Nanobody design against the transcriptional regulator MraZ

The target is MraZ from the Bacteroidota/Chlorobiota group, with the sequence: MTFFQGSEEYVLDNKGRVTIPPYMRRALSPEARETFTITRGVRKCIIAYPIDQWEKIQHKLMELNPFNPENDKIITFLTMFCKEVTLDAQNRILIPKDLLTYAKIDTKALIVGKIDHIEIWNPEEFARIYSFDEEEYAQIFEKVLGTNHYNNQESKYEANEPKQV

The starting nanobody, numbered sequentially along its chain, is: EVQLLESGGGLVQPGGSLRLSCAASGRKLNFEFVAWFRQAPGKERELVSEIDNDDDKDYADSVKGRFTISRDNSKNTLYLQMNSLKPEDTAVYYCNAMWDTPIRDRNYWGQGTLVTVSS

In silico complex, binder last:
């Protein structure tokens, strides 16, 4: 099962190609064919879904009521800036200049695993947005995960699920 | 339909020279990157040299100063001039081209041409 985690900083080459970390590449399913759909993130970043994971997002988008204005904005935002990019033989993807500009990425990129997708960030923007003091982080952690407020033990399927394709 | 056809491989003595050619056939395409890769027996395929559509060139350290990449866009042909050949250069050499469009990229590979450097 696809699960991206960790982070790594890379320097882009002068053409806008960035390396994808080996451990994130190993998390790709064969169905991804080493290909990502990349687009603008909600924040100033680039989101990269393997094409098999992007297909799941597409199905969810197809189920939205298109007459709801918020749904229309989400559909439009996610789809209008999409591009499919494939890992080259040196394990890099070519990022279009307009996505780099949107994300404020110049020479350095932070590659962040986000479970079913990867995010590509300006490192300083990432630090600014995800900068917590220790007490603030502890409060968020406790609110979301603390005291087992979410005490739904996984279904028997989820407890020790083997990887799936 | 795009095909890449390599030619110019063969047997050469150490210190010799060869010129590889890669002709694109089918349709004319604007390739973003064109490259030579090589694969020696039992080894991983490795980049030898690449050239982009602005004629910016890059070389593997092992071939710098000995190999020269060039292309002729009017003929849709990529070249690799290989000088001062060493036995370590023995490999199948592959042409690779990347076509980039606003909505996707695509990669094409040739079938390869064998270069043997041997006394």
């Amino acid at each position: 099962m696809t699960f991206f985690q960790g982070s790594e900083e890379y320097v882009l080459d002068n053409k806008g190609r960035v390396t994808i970390p080996p451990y994130m590449r190993r998390a790709l399913s064969p169905e991804a064919r080493e290909t990502f759909t990349i687009t603008r993130g909600v924040r100033k970043c680039i989101i990269a879904y393997p094409i098999d994971q992007w297909e799941k997002i597409q199905h969810k988008l197809m189920e939205l009521n298109p007459f709801n204005p918020e749904n229309d904005k989400i559909i439009t935002f996610l789809t209008m800036f999409c591009k499919e990019v494939t890992l080259d033989a040196q394990n890099r993807i070519l990022i279009p200049k307009d996505l780099l500009t949107y994300a404020k990425i110049d020479t350095k990129a932070l590659i962040v695993g986000k479970i079913d997708h990867i995010e590509i960030w300006n490192p300083e923007e990432f630090a600014r947005i995800y900068s917590f003091d220790e007490e603030e982080y502890a409060q968020i952690f406790e609110k979301v995960l603390g005291t087992n407020h979410y005490n739904n033990q996984e279904s028997k399927y989820e407890a020790n699920e083997p990887k799936q394709v | 339909e795009v095909q890449l056809l390599e030619s110019g491989g063969g047997l050469v003595q150490p210190g010799g020279s060869l010129r590889l050619s890669c002709a694109a056939s089918g349709r004319k395409l604007n390739f973003e990157f064109v490259a030579w890769f090589r694969q020696a027996p039992g080894k991983e395929r490795e980049l030898v040299s690449e050239i982009d559509n602005d004629d910016d060139k890059d070389y593997a350290d092992s071939v710098k100063g000995r190999f020269t990449i060039s292309r002729d866009n009017s003929k849709n042909t990529l070249y690799l001039q290989m000088n001062s050949l060493k036995p370590e250069d023995t490999a199948v050499y592959y042409c690779n081209a990347m076509w980039d469009t606003p909505i996707r990229d695509r990669n094409y590979w040739g079938q390869g041409t064998l270069v043997t450097v041997s006394s």

All structures and binding effects described here come from computer modelling, and none has been measured.

The first design carries N107I in CDR3, where the original asparagine makes no steady contact with MraZ. Predicted binding is stronger. The isoleucine packs against target T86 and D88, probably because its branched hydrocarbon side chain can rest on the nonpolar parts of these residues in a way the polar amide does not. N107I is carried forward into the baseline, the design on which new mutations are made and against which they are judged.

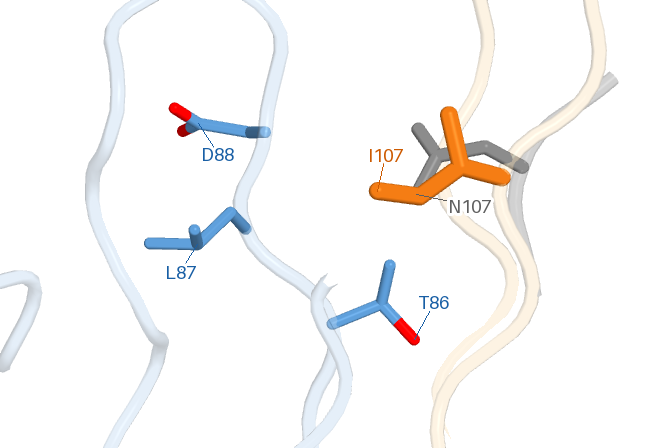
N107I beside target T86, L87 and D88, with the old side chain in gray, the new one in orange and the target's residues in blue. Dashes in these pictures mark polar contacts in a single prediction; the text goes by what most predictions agree on, which may be fewer bonds.

Two positions back along CDR3 is D105Y. The aspartate lies along a target strand, sharing a main-chain hydrogen bond with E84, packing against V85 and hydrogen bonding to the backbone of T86. The mutation is strongly disfavored by the calculation, and the model can no longer place the nanobody with confidence. Where two backbones run this close together, a large aromatic ring may simply not fit. The baseline keeps D105.

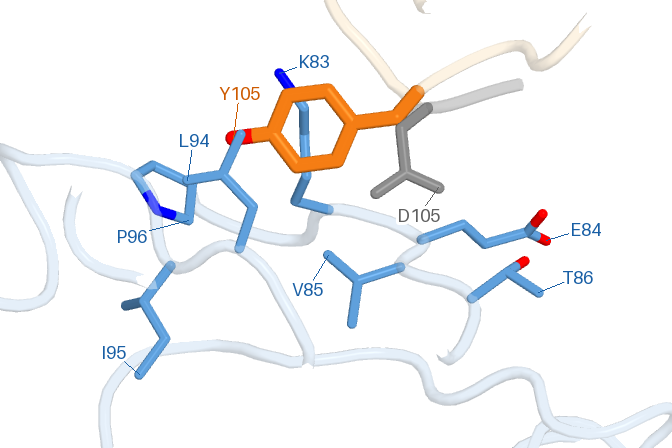
D105Y with the target's K83 to T86 and L94 to P96.

E50A shortens a CDR2 glutamate that, in the baseline, forms salt bridges with two target arginines, R17 and R92. Predicted binding is much weaker, with no reliable pose for the complex. Alanine has neither the charge nor the reach to engage these arginines, so the likely cost is two positive groups left without their partner. E50 stays.

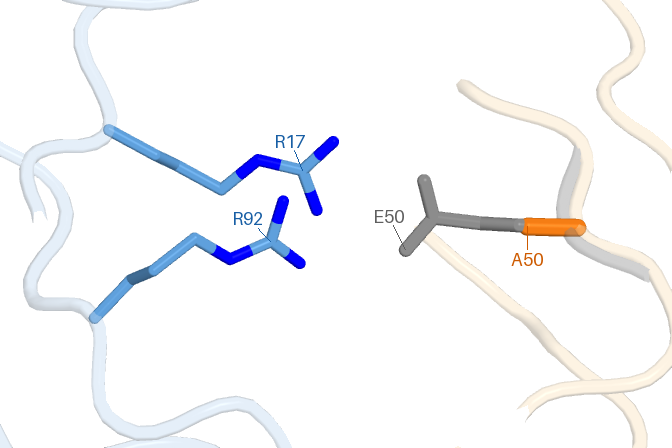
E50A, laid onto the earlier design's pose, with target R17 and R92.

In CDR1, E32G and F33G remove two neighboring side chains together. E32 only grazes target K15 and L94, while F33 packs against K15, R17 and L94. The pair is predicted to be highly deleterious, and the binding mode becomes uncertain. Losing the phenyl ring is the obvious suspect, but consecutive glycines could also loosen the loop, and this design cannot separate the two effects. Neither mutation is kept.

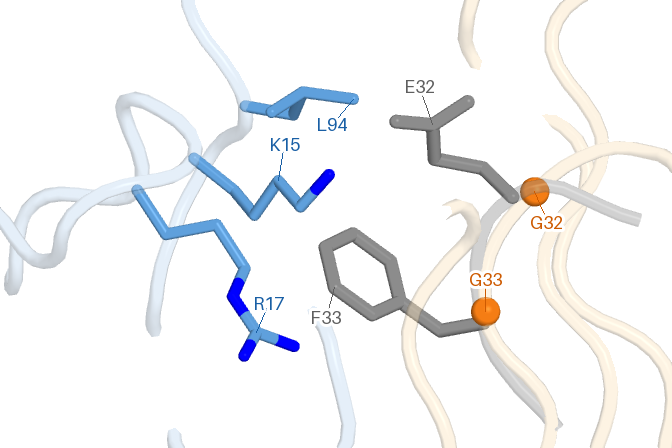
E32G and F33G, laid onto the earlier design's pose, near target K15, R17 and L94.

F33H changes that position alone, exchanging the phenyl ring that lies against target K15, R17 and L94 for an imidazole. The calculation heavily disfavors it and yields no trustworthy complex. This ties a large effect to position 33 itself. Although lysine and arginine end in charges, their long stems offer nonpolar surface, as does leucine, and the smaller, more polar histidine probably covers that surface poorly. The phenylalanine remains.

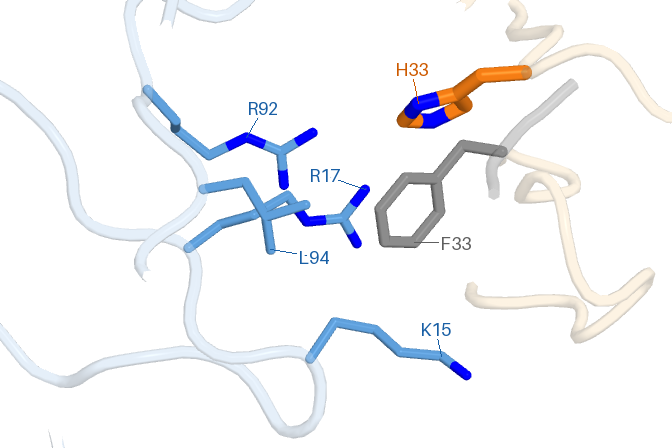
F33H among target K15, R17, R92 and L94.

The next design combines F33Q with D52W. Alongside the packing made by F33, the CDR2 residue D52 both rests against target K15 and forms a salt bridge with it. Predicted binding is far weaker, and no dependable pose emerges. Glutamine gives up the aromatic face, while tryptophan replaces a compact negative charge with a bulky neutral ring. Either could account for the result, and both are discarded.

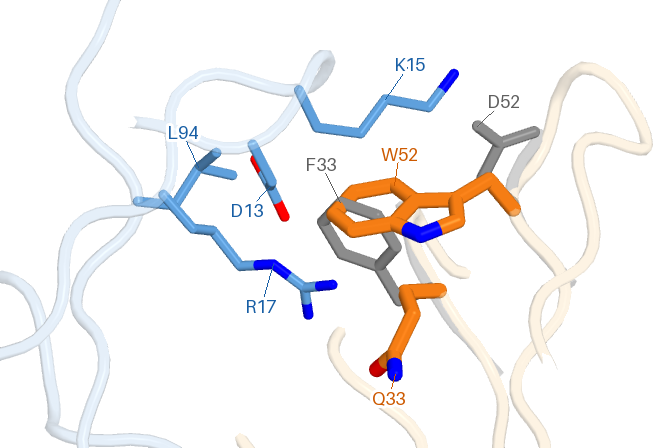
F33Q and D52W with target D13, K15, R17 and L94.

D105E returns to the CDR3 aspartate that contacts target E84, V85 and T86, keeping its charge and adding one methylene. This is predicted to be strongly deleterious, leaving the nanobody without a well-defined placement. Since the charge is unchanged, the result points to geometry. The longer side chain may be unable to tuck in beside the strand, or may carry its carboxylate beyond a useful hydrogen-bonding position. The baseline is unchanged.

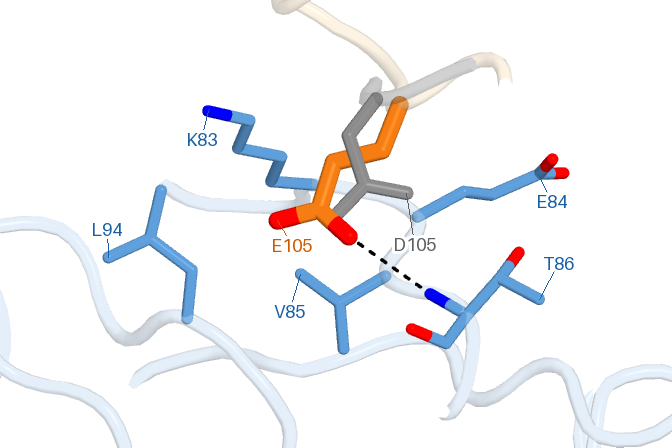
D105E beside the target's K83 to T86 and L94.

Also in CDR3, T101Y replaces a threonine that makes a backbone hydrogen bond with target K83. Predicted binding is much weaker, and the modelled complex is unreliable. The contacts offer little explanation, since a backbone bond need not depend on the side chain. One possibility is that the small, beta-branched threonine helps set the shape of the loop. T101 is retained.

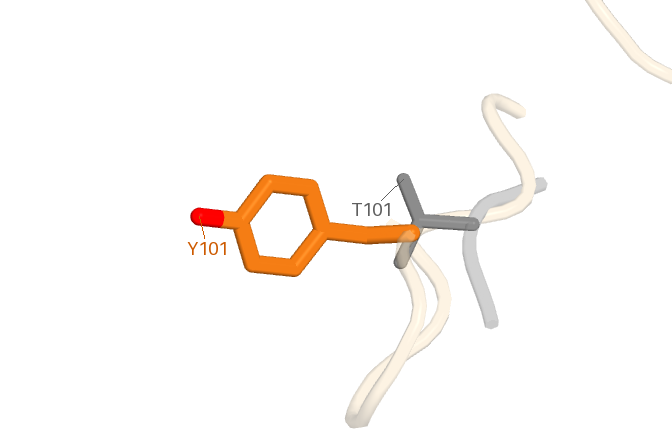
T101Y, with no target residue close enough to be drawn.

D105S puts a smaller, uncharged residue in place of the aspartate that lies along target E84, V85 and T86. It is disfavored by the calculation, though less severely than tyrosine or glutamate. Serine preserves the main-chain bond to E84 and the hydrogen bond to the T86 backbone, but no longer packs against V85. A short polar side chain thus seems compatible with the pose, although serine may fill too little of the space. The aspartate stays.

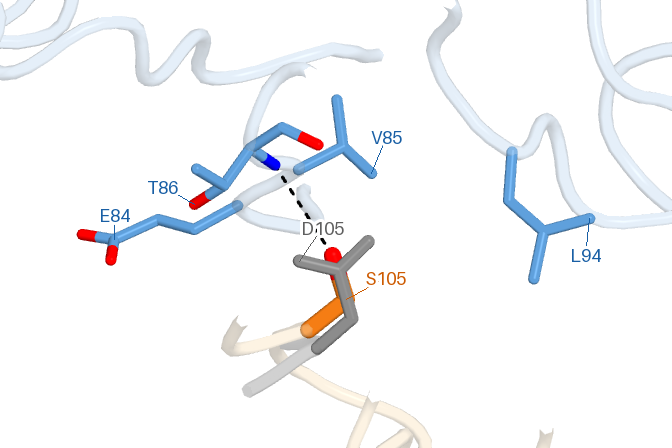
D105S with target E84, V85, T86 and L94.

F33Y and N53I are tested together. The first adds a hydroxyl to the CDR1 ring that packs on target K15, R17 and L94, and the second replaces a CDR2 asparagine that only brushes K15. The combination is predicted to be very deleterious, and the model does not settle on a credible pose. The hydroxyl might crowd a snug site, or the isoleucine might disturb CDR2, but the blame cannot be assigned. Neither is carried forward.

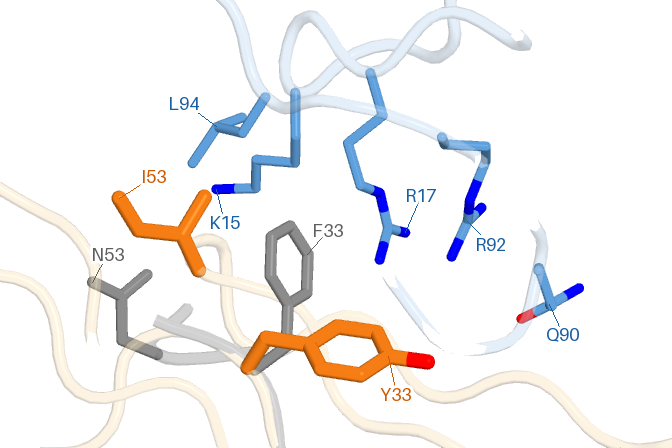
F33Y and N53I, laid onto the earlier design's pose, with target K15, R17, Q90, R92 and L94.

F33Y is then paired with D54W, which replaces a CDR2 aspartate that forms a salt bridge with target K15 in the baseline. Predicted binding is again far weaker, with the nanobody's position poorly defined. Appearing in both designs makes tyrosine at 33 suspect, but it is never tested alone, and exchanging one of the lysine's acidic partners for tryptophan could be costly in itself. The baseline keeps F33 and D54.

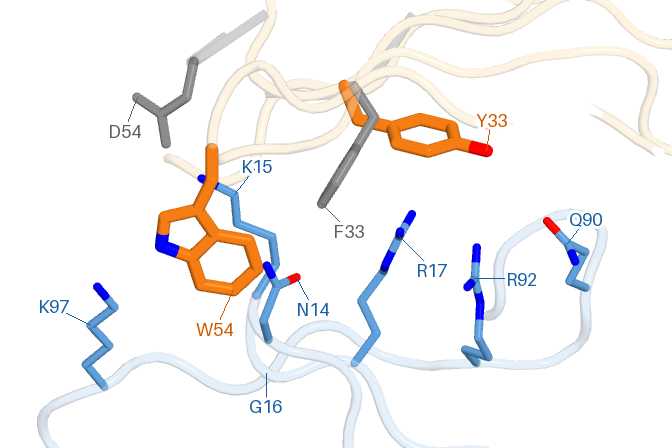
F33Y and D54W, laid onto the earlier design's pose, with the target's N14 to R17, Q90, R92 and K97.

Back in CDR3, P102T accompanies D105N. The proline makes only glancing contact with target C82 and K83, whereas the aspartate has its hydrogen bonds to E84 and T86 and its packing on V85. The pair is predicted to be neutral. T102 still skims K83, and N105 reproduces all of the aspartate's contacts. Unless the two mutations offset each other, this suggests that position 105 needs a suitable size and hydrogen bonding more than a negative charge. With no clear gain, the baseline stands.

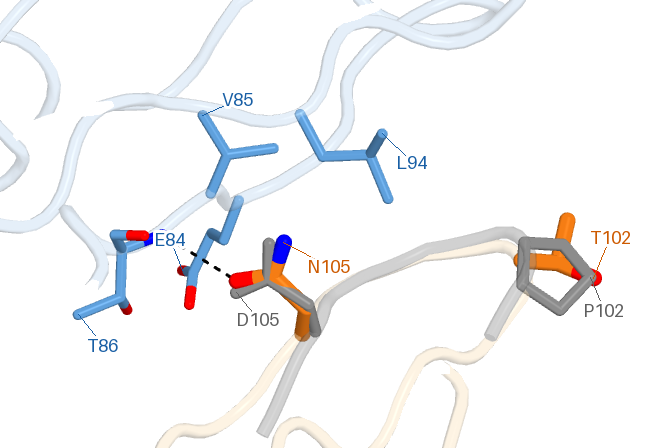
P102T and D105N, with target E84, V85, T86 and L94.

D100E and I103Q alter two more CDR3 residues. D100 forms a salt bridge with target K83, and I103 shares a main-chain hydrogen bond with E84. The calculation strongly disfavors this design and gives no convincing binding mode. In principle both interactions could survive these substitutions, so the trouble may lie in the glutamate's extra length or in a change of loop shape on losing the branched isoleucine. Both are dropped.

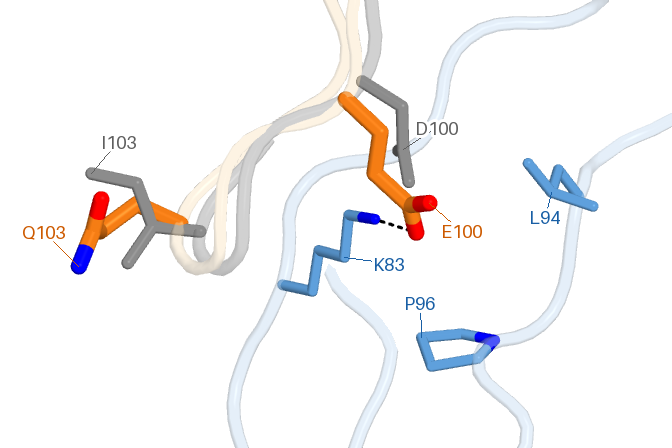
D100E and I103Q with target K83, L94 and P96.

The following design joins D55G in CDR2 to D105T in CDR3. D55 has no steady contact with the target, while D105 still engages E84, V85 and T86. Predicted binding is stronger. G55 stays clear of the target, T105 keeps the hydrogen bonds to E84 and the T86 backbone, and binder D100 gains packing against target L94. Threonine gives up the V85 contact just as serine does, so that loss alone is unlikely to explain the serine result. Its extra methyl group and beta branch may fill the site better and favor an extended backbone, though glycine could also help by relaxing the acidic CDR2 loop. The credit cannot be divided, and both mutations join N107I in the baseline.

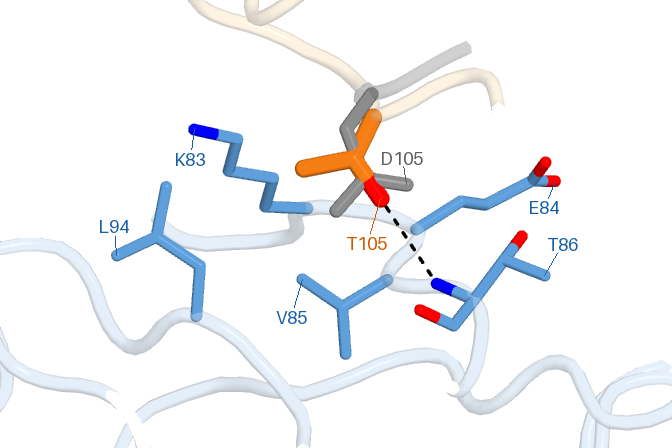
D105T alongside the target's K83 to T86 and L94.

On this baseline, I103V and I107Y change two CDR3 isoleucines, the first bonded through its main chain to target E84 and the second packed on T86 and D88. The predicted effect is essentially neutral. V103 retains the backbone bond and Y107 packs on the same target residues, while binder F33 and D100 both lose contact with target L94. Position 107 appears to have room for a ring, but the pair brings no net benefit and the isoleucines remain.

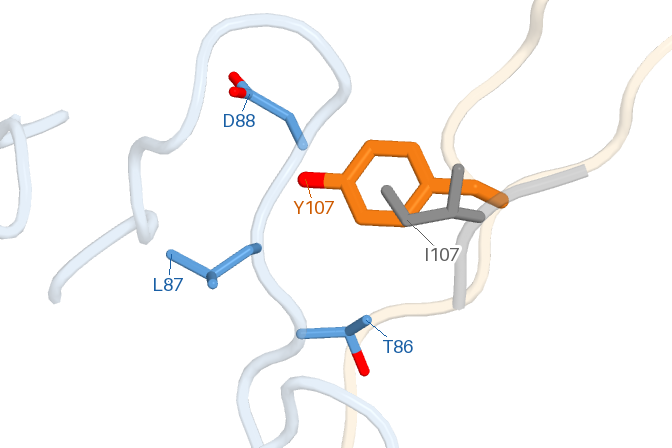
I107Y with target T86, L87 and D88.

D100S comes next, together with R104K. In the baseline, D100 makes its salt bridge with target K83 and packs on L94, and its CDR3 neighbor R104 lies against E84. Predicted binding is much weaker. S100 makes only a hydrogen bond to K83 and loses the L94 contact, whereas K104 still packs on E84. Replacing a charge pair with a neutral hydrogen bond is the likelier cause, although the lysine may contribute. Neither mutation is adopted.

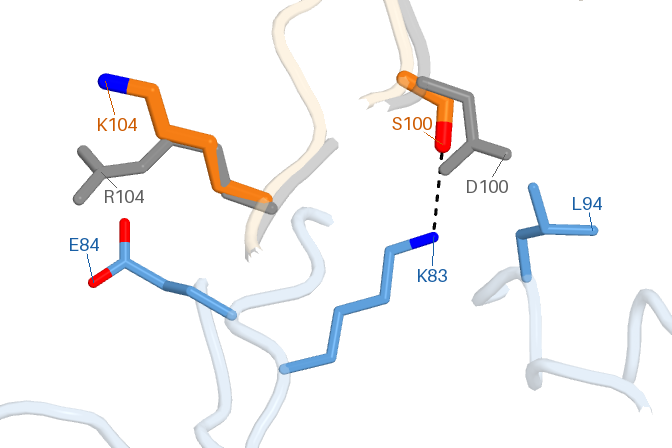
D100S and R104K with target K83, E84 and L94.

M98V is combined with I103Y, both in CDR3. The methionine packs against target L94, and the isoleucine provides a main-chain bond to E84. This design is predicted to be deleterious. V98 makes no steady target contact, Y103 keeps the backbone bond, and binder D56 in CDR2 loses its packing on target K15. Valine may be too short for its site, or the tyrosine may shift the loop, and the two possibilities cannot be told apart. The baseline holds.

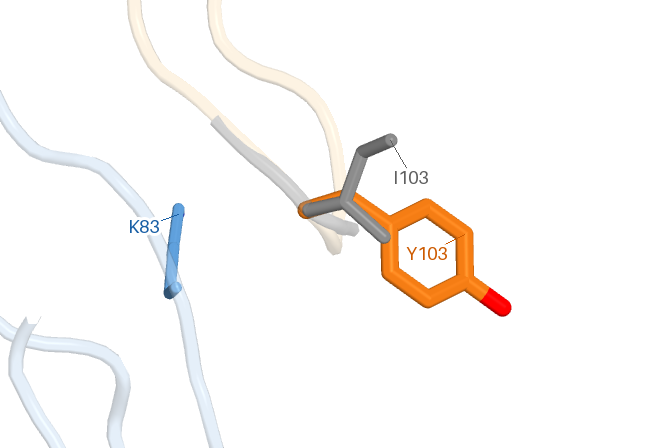
I103Y near target K83.

Another CDR3 pair is M98L with R106V. Here M98 again starts out packed on target L94, while R106 has no steady contact with MraZ. The design is favored by the calculation. L98 touches L94 only lightly and V106 makes no steady contact, so the contacts do not explain the gain, and close packing between position 98 and L94 seems dispensable. Leucine may sit better within the nanobody, or valine may steady the extended stretch between T105 and I107, but neither is tested alone. Both mutations are carried forward.

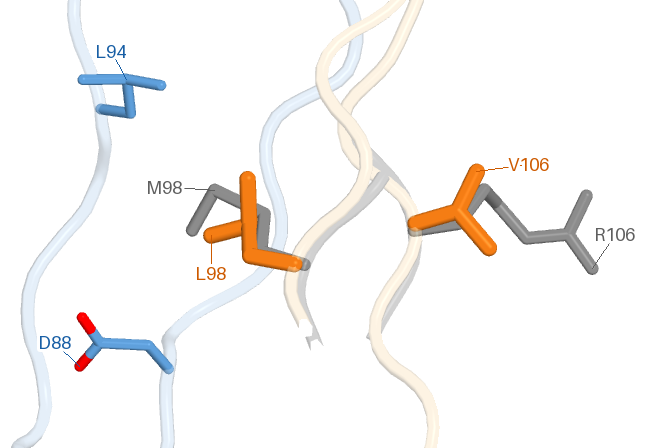
M98L and R106V with target D88 and L94.

This last design is the best overall, carrying D55G, M98L, D105T, R106V and N107I. Its predicted binding is much stronger than that of the starting nanobody, and its interface is modelled with confidence. Its sequence is: EVQLLESGGGLVQPGGSLRLSCAASGRKLNFEFVAWFRQAPGKERELVSEIDNDGDKDYADSVKGRFTISRDNSKNTLYLQMNSLKPEDTAVYYCNALWDTPIRTVIYWGQGTLVTVSS

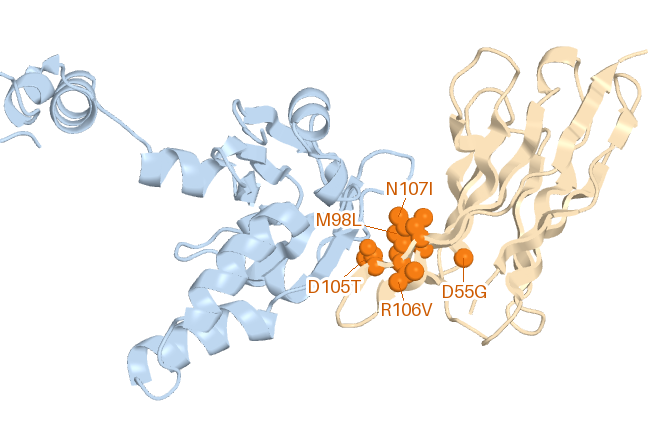
The whole final complex, with MraZ in pale blue, the nanobody in pale orange and the side chains that differ from the start as orange spheres.

Taken together, the predictions favor a binder that meets the basic patch of MraZ with acidic side chains and an aromatic ring. Binder E50 pairs with target R17 and R92, binder D52 and D54 pair with target K15, and phenylalanine at 33 packs on target K15, R17 and L94. E50 and F33 are supported by single mutations, while the case for the two aspartates rests on their contacts and on paired changes. Framework residues F37 and W109 on target A89, and L47 on target Q90, complete this side of the interface but are never varied.

Along the target's K83 to T86 strand, the predictions favor a CDR3 that preserves backbone hydrogen bonds through positions 101, 103 and 105. That means aspartate at 100 for the salt bridge to target K83, threonine at 101, isoleucine or perhaps valine at 103, and arginine at 104, which forms a salt bridge with target E84 in the final model. Position 105 suits a compact, branched, polar residue such as threonine, aspartate or asparagine, with the final threonine also packing on target L94. Position 107 benefits from nonpolar surface against target T86 and D88. G55, L98 and V106 belong to favored pairs, with their individual roles unresolved. The calculations argue against removing the acidic partners of the target's lysines and arginines, replacing F33 with something smaller or more polar, putting tyrosine at 101, and making the side chain at 105 long, bulky or as small as serine.